Designing a minibinder against the strand edge of an N-acetyltransferase domain

An exposed strand edge poses an awkward chemical problem: its backbone groups need hydrogen-bond partners, while the side chains around it range from greasy to charged. Here the edge belongs to an N-acetyltransferase domain-containing protein, and the binder has 87 residues.

Target: MSMMSIRAATPRDREAIRLVEEHAFGQQAEAGLVDALVTGGDAVVELVADEDGQVVGHILFSRLFVQNGGKSFPAVALAPLAVEPSFHGTGIGGALIREAHIRLKDAGETLAMVLGDPAYYGRFGYNHTRAENFESEYQGEALQALAWGEAPEAGKLVYASAFTALAA

Starting binder: MEKLKDEPYLYLDENGRWHLKFSSLSEKQQKELLELLNEENKDKKPVKGTASVYREKDGNEKYYRIVVRIRFADGTIEVLFIRMKEE

Predicted structure:
Amino acid sequence: MSMMSIRAATPRDREAIRLVEEHAFGQQAEAGLVDALVTGGDAVVELVADEDGQVVGHILFSRLFVQNGGKSFPAVALAPLAVEPSFHGTGIGGALIREAHIRLKDAGETLAMVLGDPAYYGRFGYNHTRAENFESEYQGEALQALAWGEAPEAGKLVYASAFTALAA
Amino acid sequence: MEKLKDEPYLYLDENGRWHLKFSSLSEKQQKELLELLNEENKDKKPVKGTASVYREKDGNEKYYRIVVRIRFADGTIEVLFIRMKEE
Repeated sequence: MSMMSIRAATPRDREAIRLVEEHAFGQQAEAGLVDALVTGGDAVVELVADEDGQVVGHILFSRLFVQNGGKSFPAVALAPLAVEPSFHGTGIGGALIREAHIRLKDAGETLAMVLGDPAYYGRFGYNHTRAENFESEYQGEALQALAWGEAPEAGKLVYASAFTALAA
Repeated sequence: MEKLKDEPYLYLDENGRWHLKFSSLSEKQQKELLELLNEENKDKKPVKGTASVYREKDGNEKYYRIVVRIRFADGTIEVLFIRMKEE
């Protein structure tokens, strides 16, 4: 019998989160982005996958706005998603995404953005066609959206300021 | 992965301990699962839990994957992903 759990991140998890992010990406930029988003109060949903008291996966959704005609619509951005390399192919990333989506929907969120591999994120309902009319410096086929309710189909994407500082 | 139609029944008693009825597991496996659930909640106050079960293959081995969603009195949620060999 083996067990993994998914739960909200706590202050005690900060160092472990940094490590799993650095291991997954092979660099420090994503861990730095996470720290800045959390410190800036921009985290909307932050989850960890915990196996036997060790953080082996992490996902963060941060506050994003869609600006259109002087109006601002709240949305969320998935960045980053990290799984310890030795745990790849075990379904942890998908479990993190699916649980985060449940919590986001329960909180009344209706629109999520991701920048990543369409073959991977497409499994969870993200697609570029839903994102193609947004104005963003990240625009391209890897920019994808998922909507769970009424939400804009166009406008300027305004990410949390931590993304600007890190050129993420 | 195939979801089983015979879903587990989870119940909290007056003392905050879990009870489980899940006929697809052996009596030994049900005991192991209950011990895990009660130990995981030892220092917390669970108020509700639900479980779903899936069949899973890894090579020639067959497994149950049990997903338990637990809500605690402080409003937090923990989701447990438990893997047990199909016997």

The site comprises target Met1, the strand from Ser2 to Arg7, and a helical face bearing Ala95, Glu99, Ile102 and Arg103. The binder meets it mainly with its fifth strand and first helix. All structures and binding outcomes here are computed, and none has been measured. Each step mutates the baseline, meaning the best design so far.

Step 1 makes L25M and F81Y. Binder Leu25 has no steady target contact, while Phe81 pairs its backbone with target Met4 and packs against Met4, Ile6 and Ala95. Predicted affinity increases, and this becomes the baseline. Tyr81 keeps the same partners and Met25 gains none, so the contacts leave the improvement unexplained.

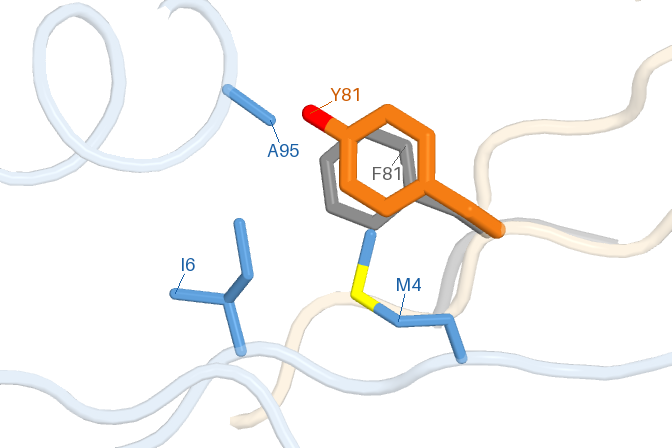
F81Y beside target Met4, Ile6 and Ala95, with the old side chain gray, the new one orange and target residues blue. The close-ups each come from a single predicted structure, whose polar contacts are dashed; the text goes by what most predictions agree on, which may be fewer bonds.

Step 2 combines E32F, I77V, L80R and R83M. Binder Glu32 grazes target Met1, Ile77 packs and hydrogen-bonds with Arg103, Leu80 covers Met3 and Ser5, and Arg83 pairs with the Ser2 backbone. The variant is predicted to associate far less readily than the baseline. Phe32 rests on Met1 and the backbone bonds survive, but Arg80 loses Ser5. Its charge beside greasy Met3 may contribute.

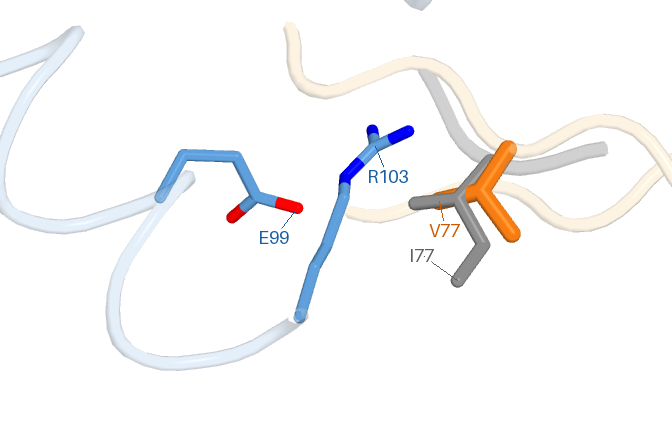
I77V with target Glu99 and Arg103.

Step 3 makes E78A and V79A. Binder Glu78 lies against target Ser5, and Val79 pairs with the Ile6 backbone and touches Glu99. As a result, modelled affinity falls. Ala79 keeps both contacts and binder Tyr81 gains a hydrogen bond to Glu99, but Ala78 only brushes the target. The shorter side chains probably fill the interface less well.

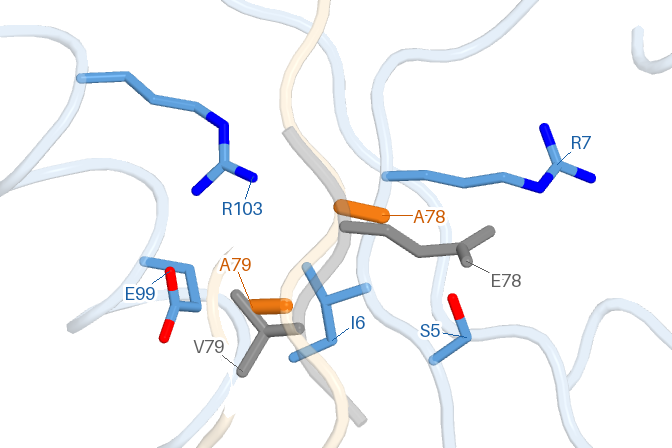
V79A and E78A near target Ser5, Ile6, Glu99 and Arg103.

Step 4 brings L36Y, E40R, R69K and E78D. Binder Leu36 touches target Met1 and Met3, Glu40 touches Met3, Arg69 salt-bridges Glu99 close to Arg103, and Glu78 meets Ser5. This binder is expected to stick much worse than the baseline. Tyr36 keeps both methionines and Lys69 keeps the bridge, but Asp78 leaves Ser5, and both Arg40 and binder Leu80 lose Met3. Uncovering that methionine is a plausible cost.

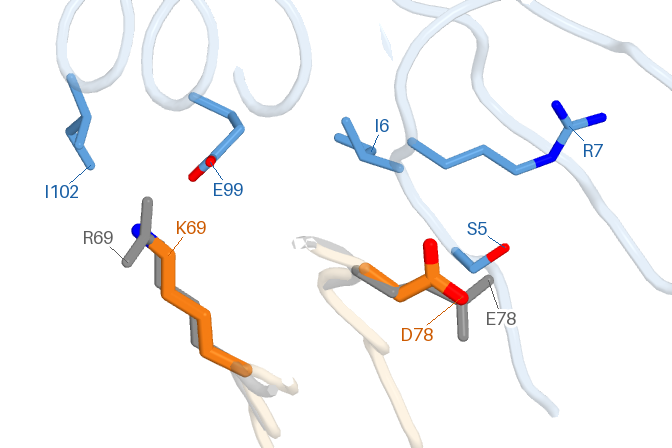
R69K and E78D near target Ser5, Ile6, Arg7 and Glu99.

Step 5 tries L36A, E40K, R69F and E78A, again changing the binder's contacts with target Met1, Met3, Glu99 and Ser5. Computed affinity drops sharply, and no reliable bound arrangement emerges. Alanine offers little packing surface and phenylalanine cannot form a salt bridge, though neither can be blamed individually.

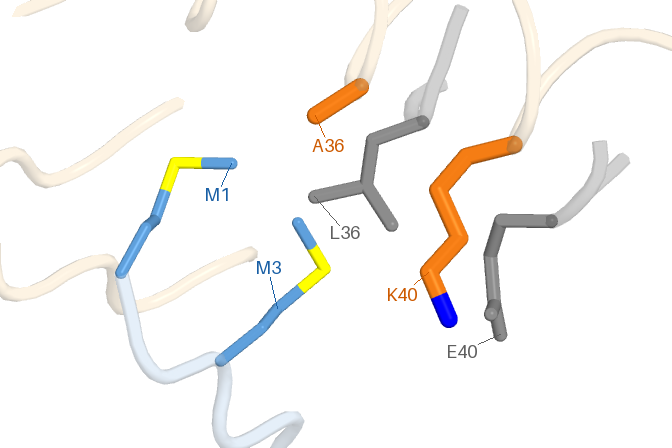
L36A and E40K with target Met1 and Met3.

Step 6 makes Y9K, L36F, E78Q and Y81F. Binder Tyr9 has no stable contact, Leu36 covers target Met1 and Met3, Glu78 meets Ser5, and Tyr81 sits on Met4, Ile6 and Ala95. The model has this variant associating less readily. Every replacement keeps its predecessor's partners, so the contacts do not account for the decline.

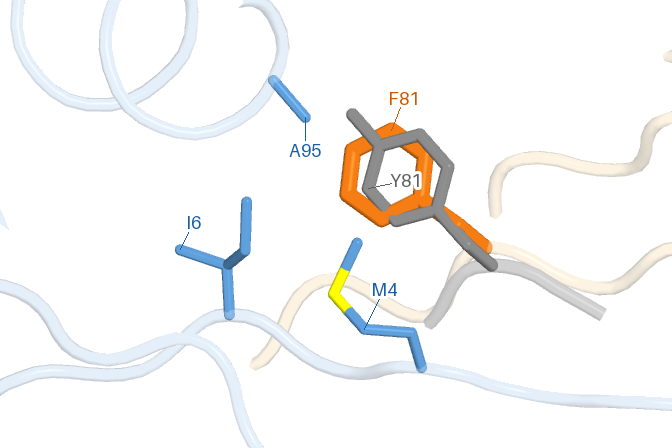
Y81F against target Met4, Ile6 and Ala95.

Step 7 combines L36I, E78D, Y81L and R83Y, at binder positions touching target Met1 and Met3, Ser5, the Met4/Ile6/Ala95 patch and the Ser2 backbone, respectively. Predicted affinity decreases. Tyr83 reaches target Met4 and Thr90, and Leu81 shifts its packing to Ile92 and Ala95. However, Asp78 leaves Ser5, and Ile36 and binder Leu80 both lose Met3, which may outweigh the new contacts.

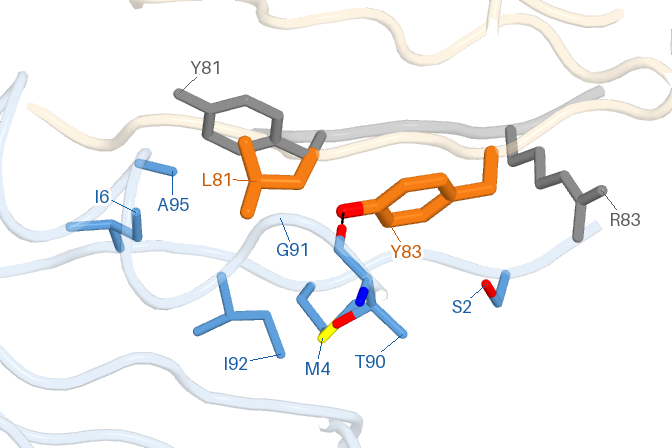
Y81L and R83Y among target Ser2, Met4, Ile6, Thr90, Ile92 and Ala95.

Step 8 makes E32R and I77W. Binder Glu32 skims target Met1, and Ile77 rests against Arg103. The variant should stick far worse, according to the prediction. Both contacts persist, so the cause is unclear; tryptophan's bulk and the charge reversal are both candidates.

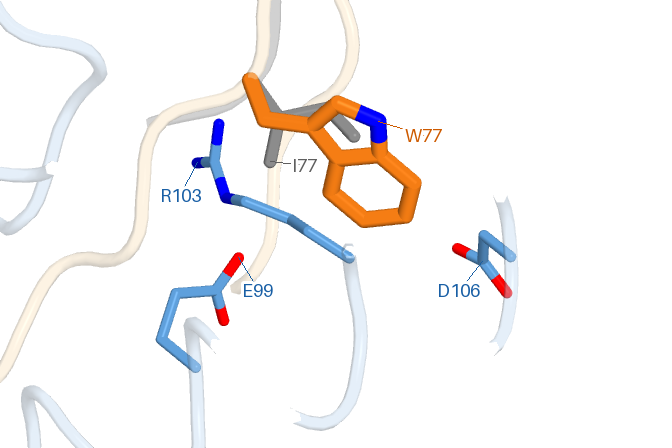
I77W near target Glu99, Arg103 and Asp106.

Step 9 introduces Q29N, E35D, E40H and D58L. Of these binder residues, only Glu40 steadily touches the target, at Met3. Modelled affinity rises, and all four mutations enter the baseline. His40 still contacts Met3, and a largely neutral ring may suit methionine better than a carboxylate does, but the other mutations could be responsible.

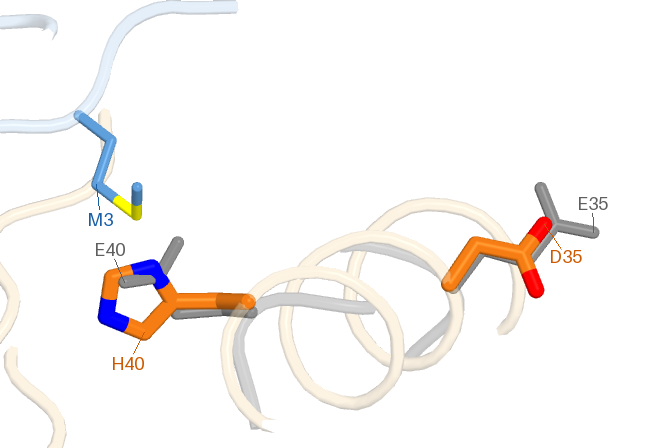
E40H and E35D with target Met3.

Step 10 makes N15K, K45P, F72Y and T76E, all at binder positions without steady target contacts. This variant is predicted to associate more readily and becomes the baseline. The new residues make no lasting contact either, so any benefit is presumably indirect, perhaps through the binder's fold.

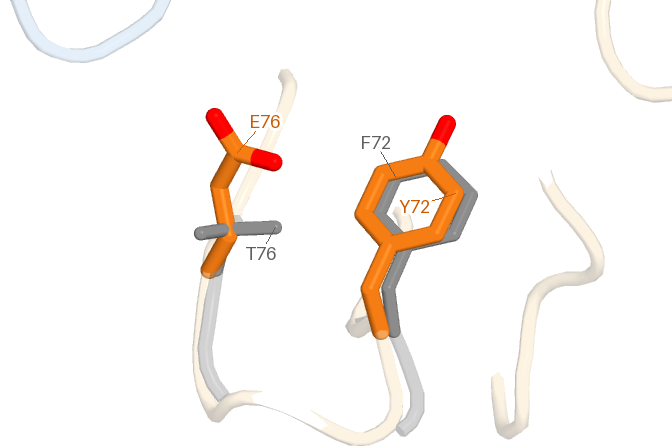
T76E and F72Y, with no target residue close enough to draw.

Step 11 combines E32D, R69K, Y81E and I82R. Binder Glu32 now packs against target Met1, Arg69 bridges to Glu99, Tyr81 covers Met4, Ile6 and Ala95, and Ile82 touches Met3. Computed affinity falls steeply. Lys69 retains its bridge, Glu81 forms one with target Arg98, and Arg82 bonds to the Ser2 backbone. Yet Glu81 abandons Ile6 and Ala95, Asp32 and binder Met84 lose Met1, His40 loses Met3, and Arg83 unpairs from Ser2. The added charges probably disturb the packing at this end of the strand.

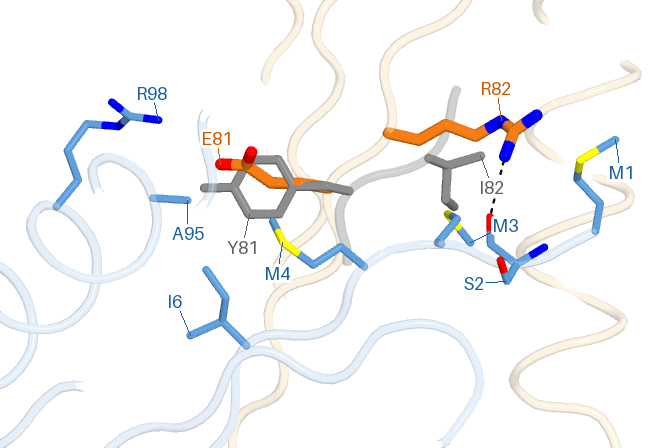
Y81E and I82R near target Met1, Ser2, Met3, Met4 and Arg98.

Step 12 tries E32A, R69A, E78W and L80T. Binder Glu32 touches target Met1, Arg69 pairs with Glu99, Glu78 now hydrogen-bonds to Ser5, and Leu80 covers Met3 and Ser5. The variant is expected to stick much worse, and its placement is too uncertain to read contacts from. Losing the salt bridge while reshaping the strand surface may be too much.

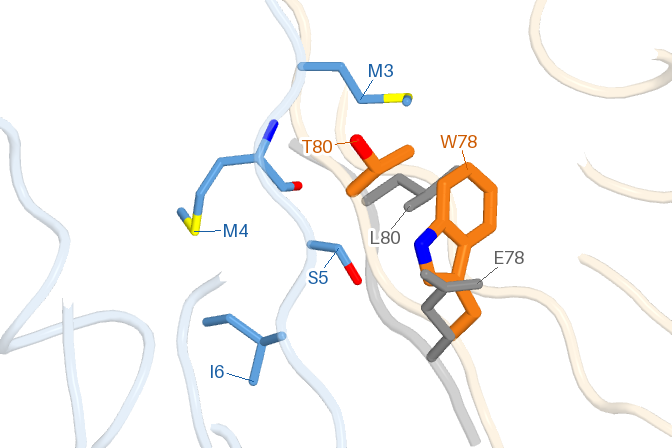
E78W and L80T laid onto the earlier design's pose, beside target Met3, Met4, Ser5 and Ile6.

Step 13 makes L36P and L80K. Both binder leucines contact target Met3, with Leu36 also on Met1 and Leu80 on Ser5. Predicted affinity declines. Both replacements still touch Met3, and Lys80 hydrogen-bonds to Ser5, but binder His40 loses Met3. Proline may distort the helix, and lysine is a less natural neighbor for methionine.

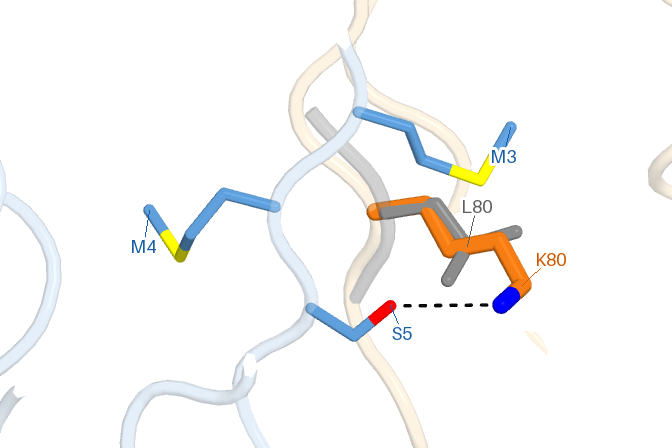
L80K with target Met3, Met4 and Ser5.

Step 14 pairs L36Y with I77K. Binder Leu36 spans target Met1 and Met3, and Ile77 lies against Arg103. In the model, this variant associates less readily. Lys77 keeps the backbone bond and gains a salt bridge to target Asp106, but stops packing against Arg103, while Tyr36 loses Met3. An exposed ion pair apparently does not repay the lost packing.

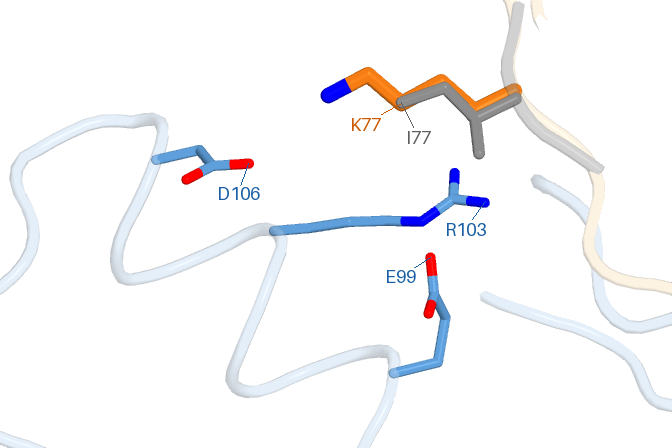
I77K near target Glu99, Arg103 and Asp106.

Step 15 brings R69Y, L80N, Y81W and I82S. Binder Arg69 bridges to target Glu99, Leu80 and Ile82 share Met3, and Tyr81 covers Met4, Ile6 and Ala95. Modelled affinity drops greatly, with no dependable pose. Removing the bridge while placing small polar groups opposite Met3 is a plausible explanation.

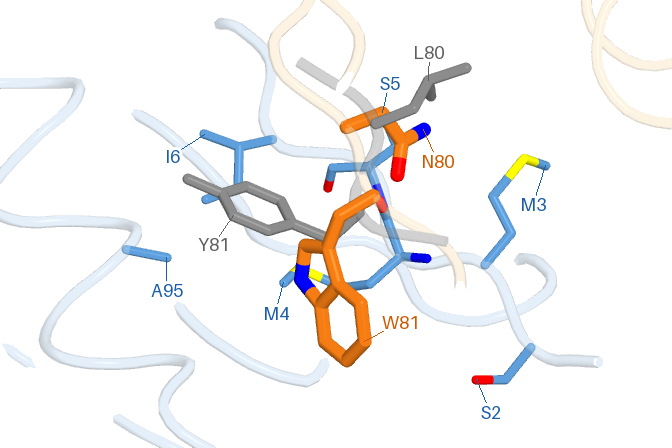
Y81W and L80N laid onto the earlier design's pose, near target Met3, Met4, Ile6 and Ala95.

Step 16 makes Y81I and R83S. Binder Tyr81 and Arg83 pair with the backbones of target Met4 and Ser2, with the ring also packing on Met4, Ile6 and Ala95. The variant is predicted to stick about as well as the baseline, which stays unchanged. Ile81 touches only Met4, but both backbone pairings remain, suggesting that they matter more than these particular side chains.

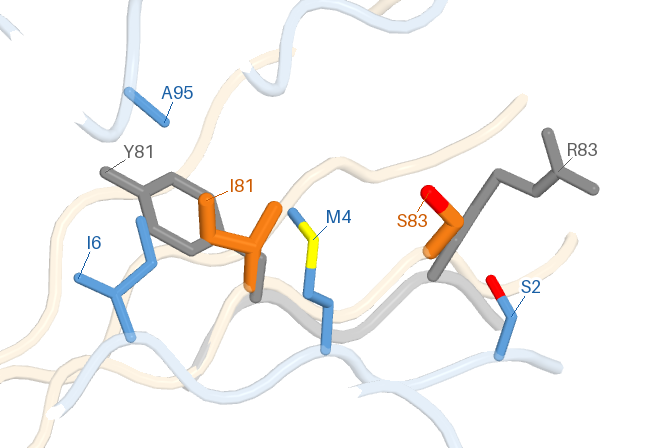
Y81I and R83S with target Ser2, Met4, Ile6 and Ala95.

The best design is the one from step 10, carrying the mutations of steps 1, 9 and 10. Its modelled interface is confident, and it is predicted to bind far better than the start.

Final binder: MEKLKDEPYLYLDEKGRWHLKFSSMSEKNQKELLDLLNEHNKDKPPVKGTASVYREKLGNEKYYRIVVRIRYADGEIEVLYIRMKEE

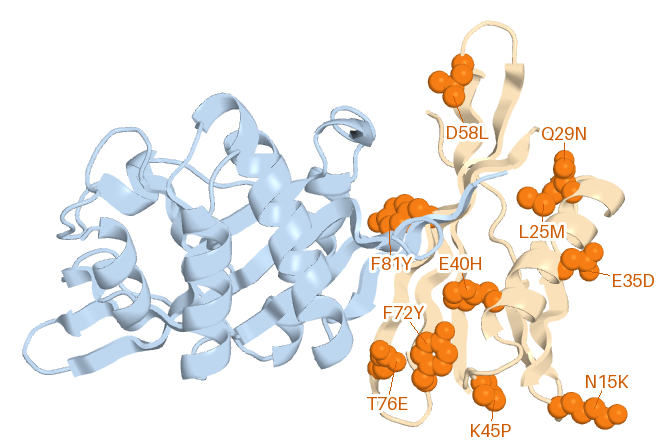
The final complex, with the target pale blue, the binder pale orange and side chains that differ from the start as orange spheres.

The predictions favor a binder strand whose positions 79, 81 and 83 pair with the backbones of target Ile6, Met4 and Ser2. Binder position 81 suits tyrosine, though isoleucine is tolerated alongside serine at 83. Target Met1 and Met3 appear to want mostly nonpolar cover from binder Leu36, Leu80, Ile82 and Met84, with Glu32 and His40 alongside. Binder Glu78 has the reach to meet target Ser5, Val79 fits against Glu99, and Ile77 against Arg103.

The predictions also favor keeping binder Arg69 opposite target Glu99: every variant replacing it fares far worse, even with lysine preserving the bridge. Since mutations always come in groups, these preferences remain inferences. Avoid charges at binder positions 80 to 82, proline in the contacting helix, and trading established packing for a new salt bridge.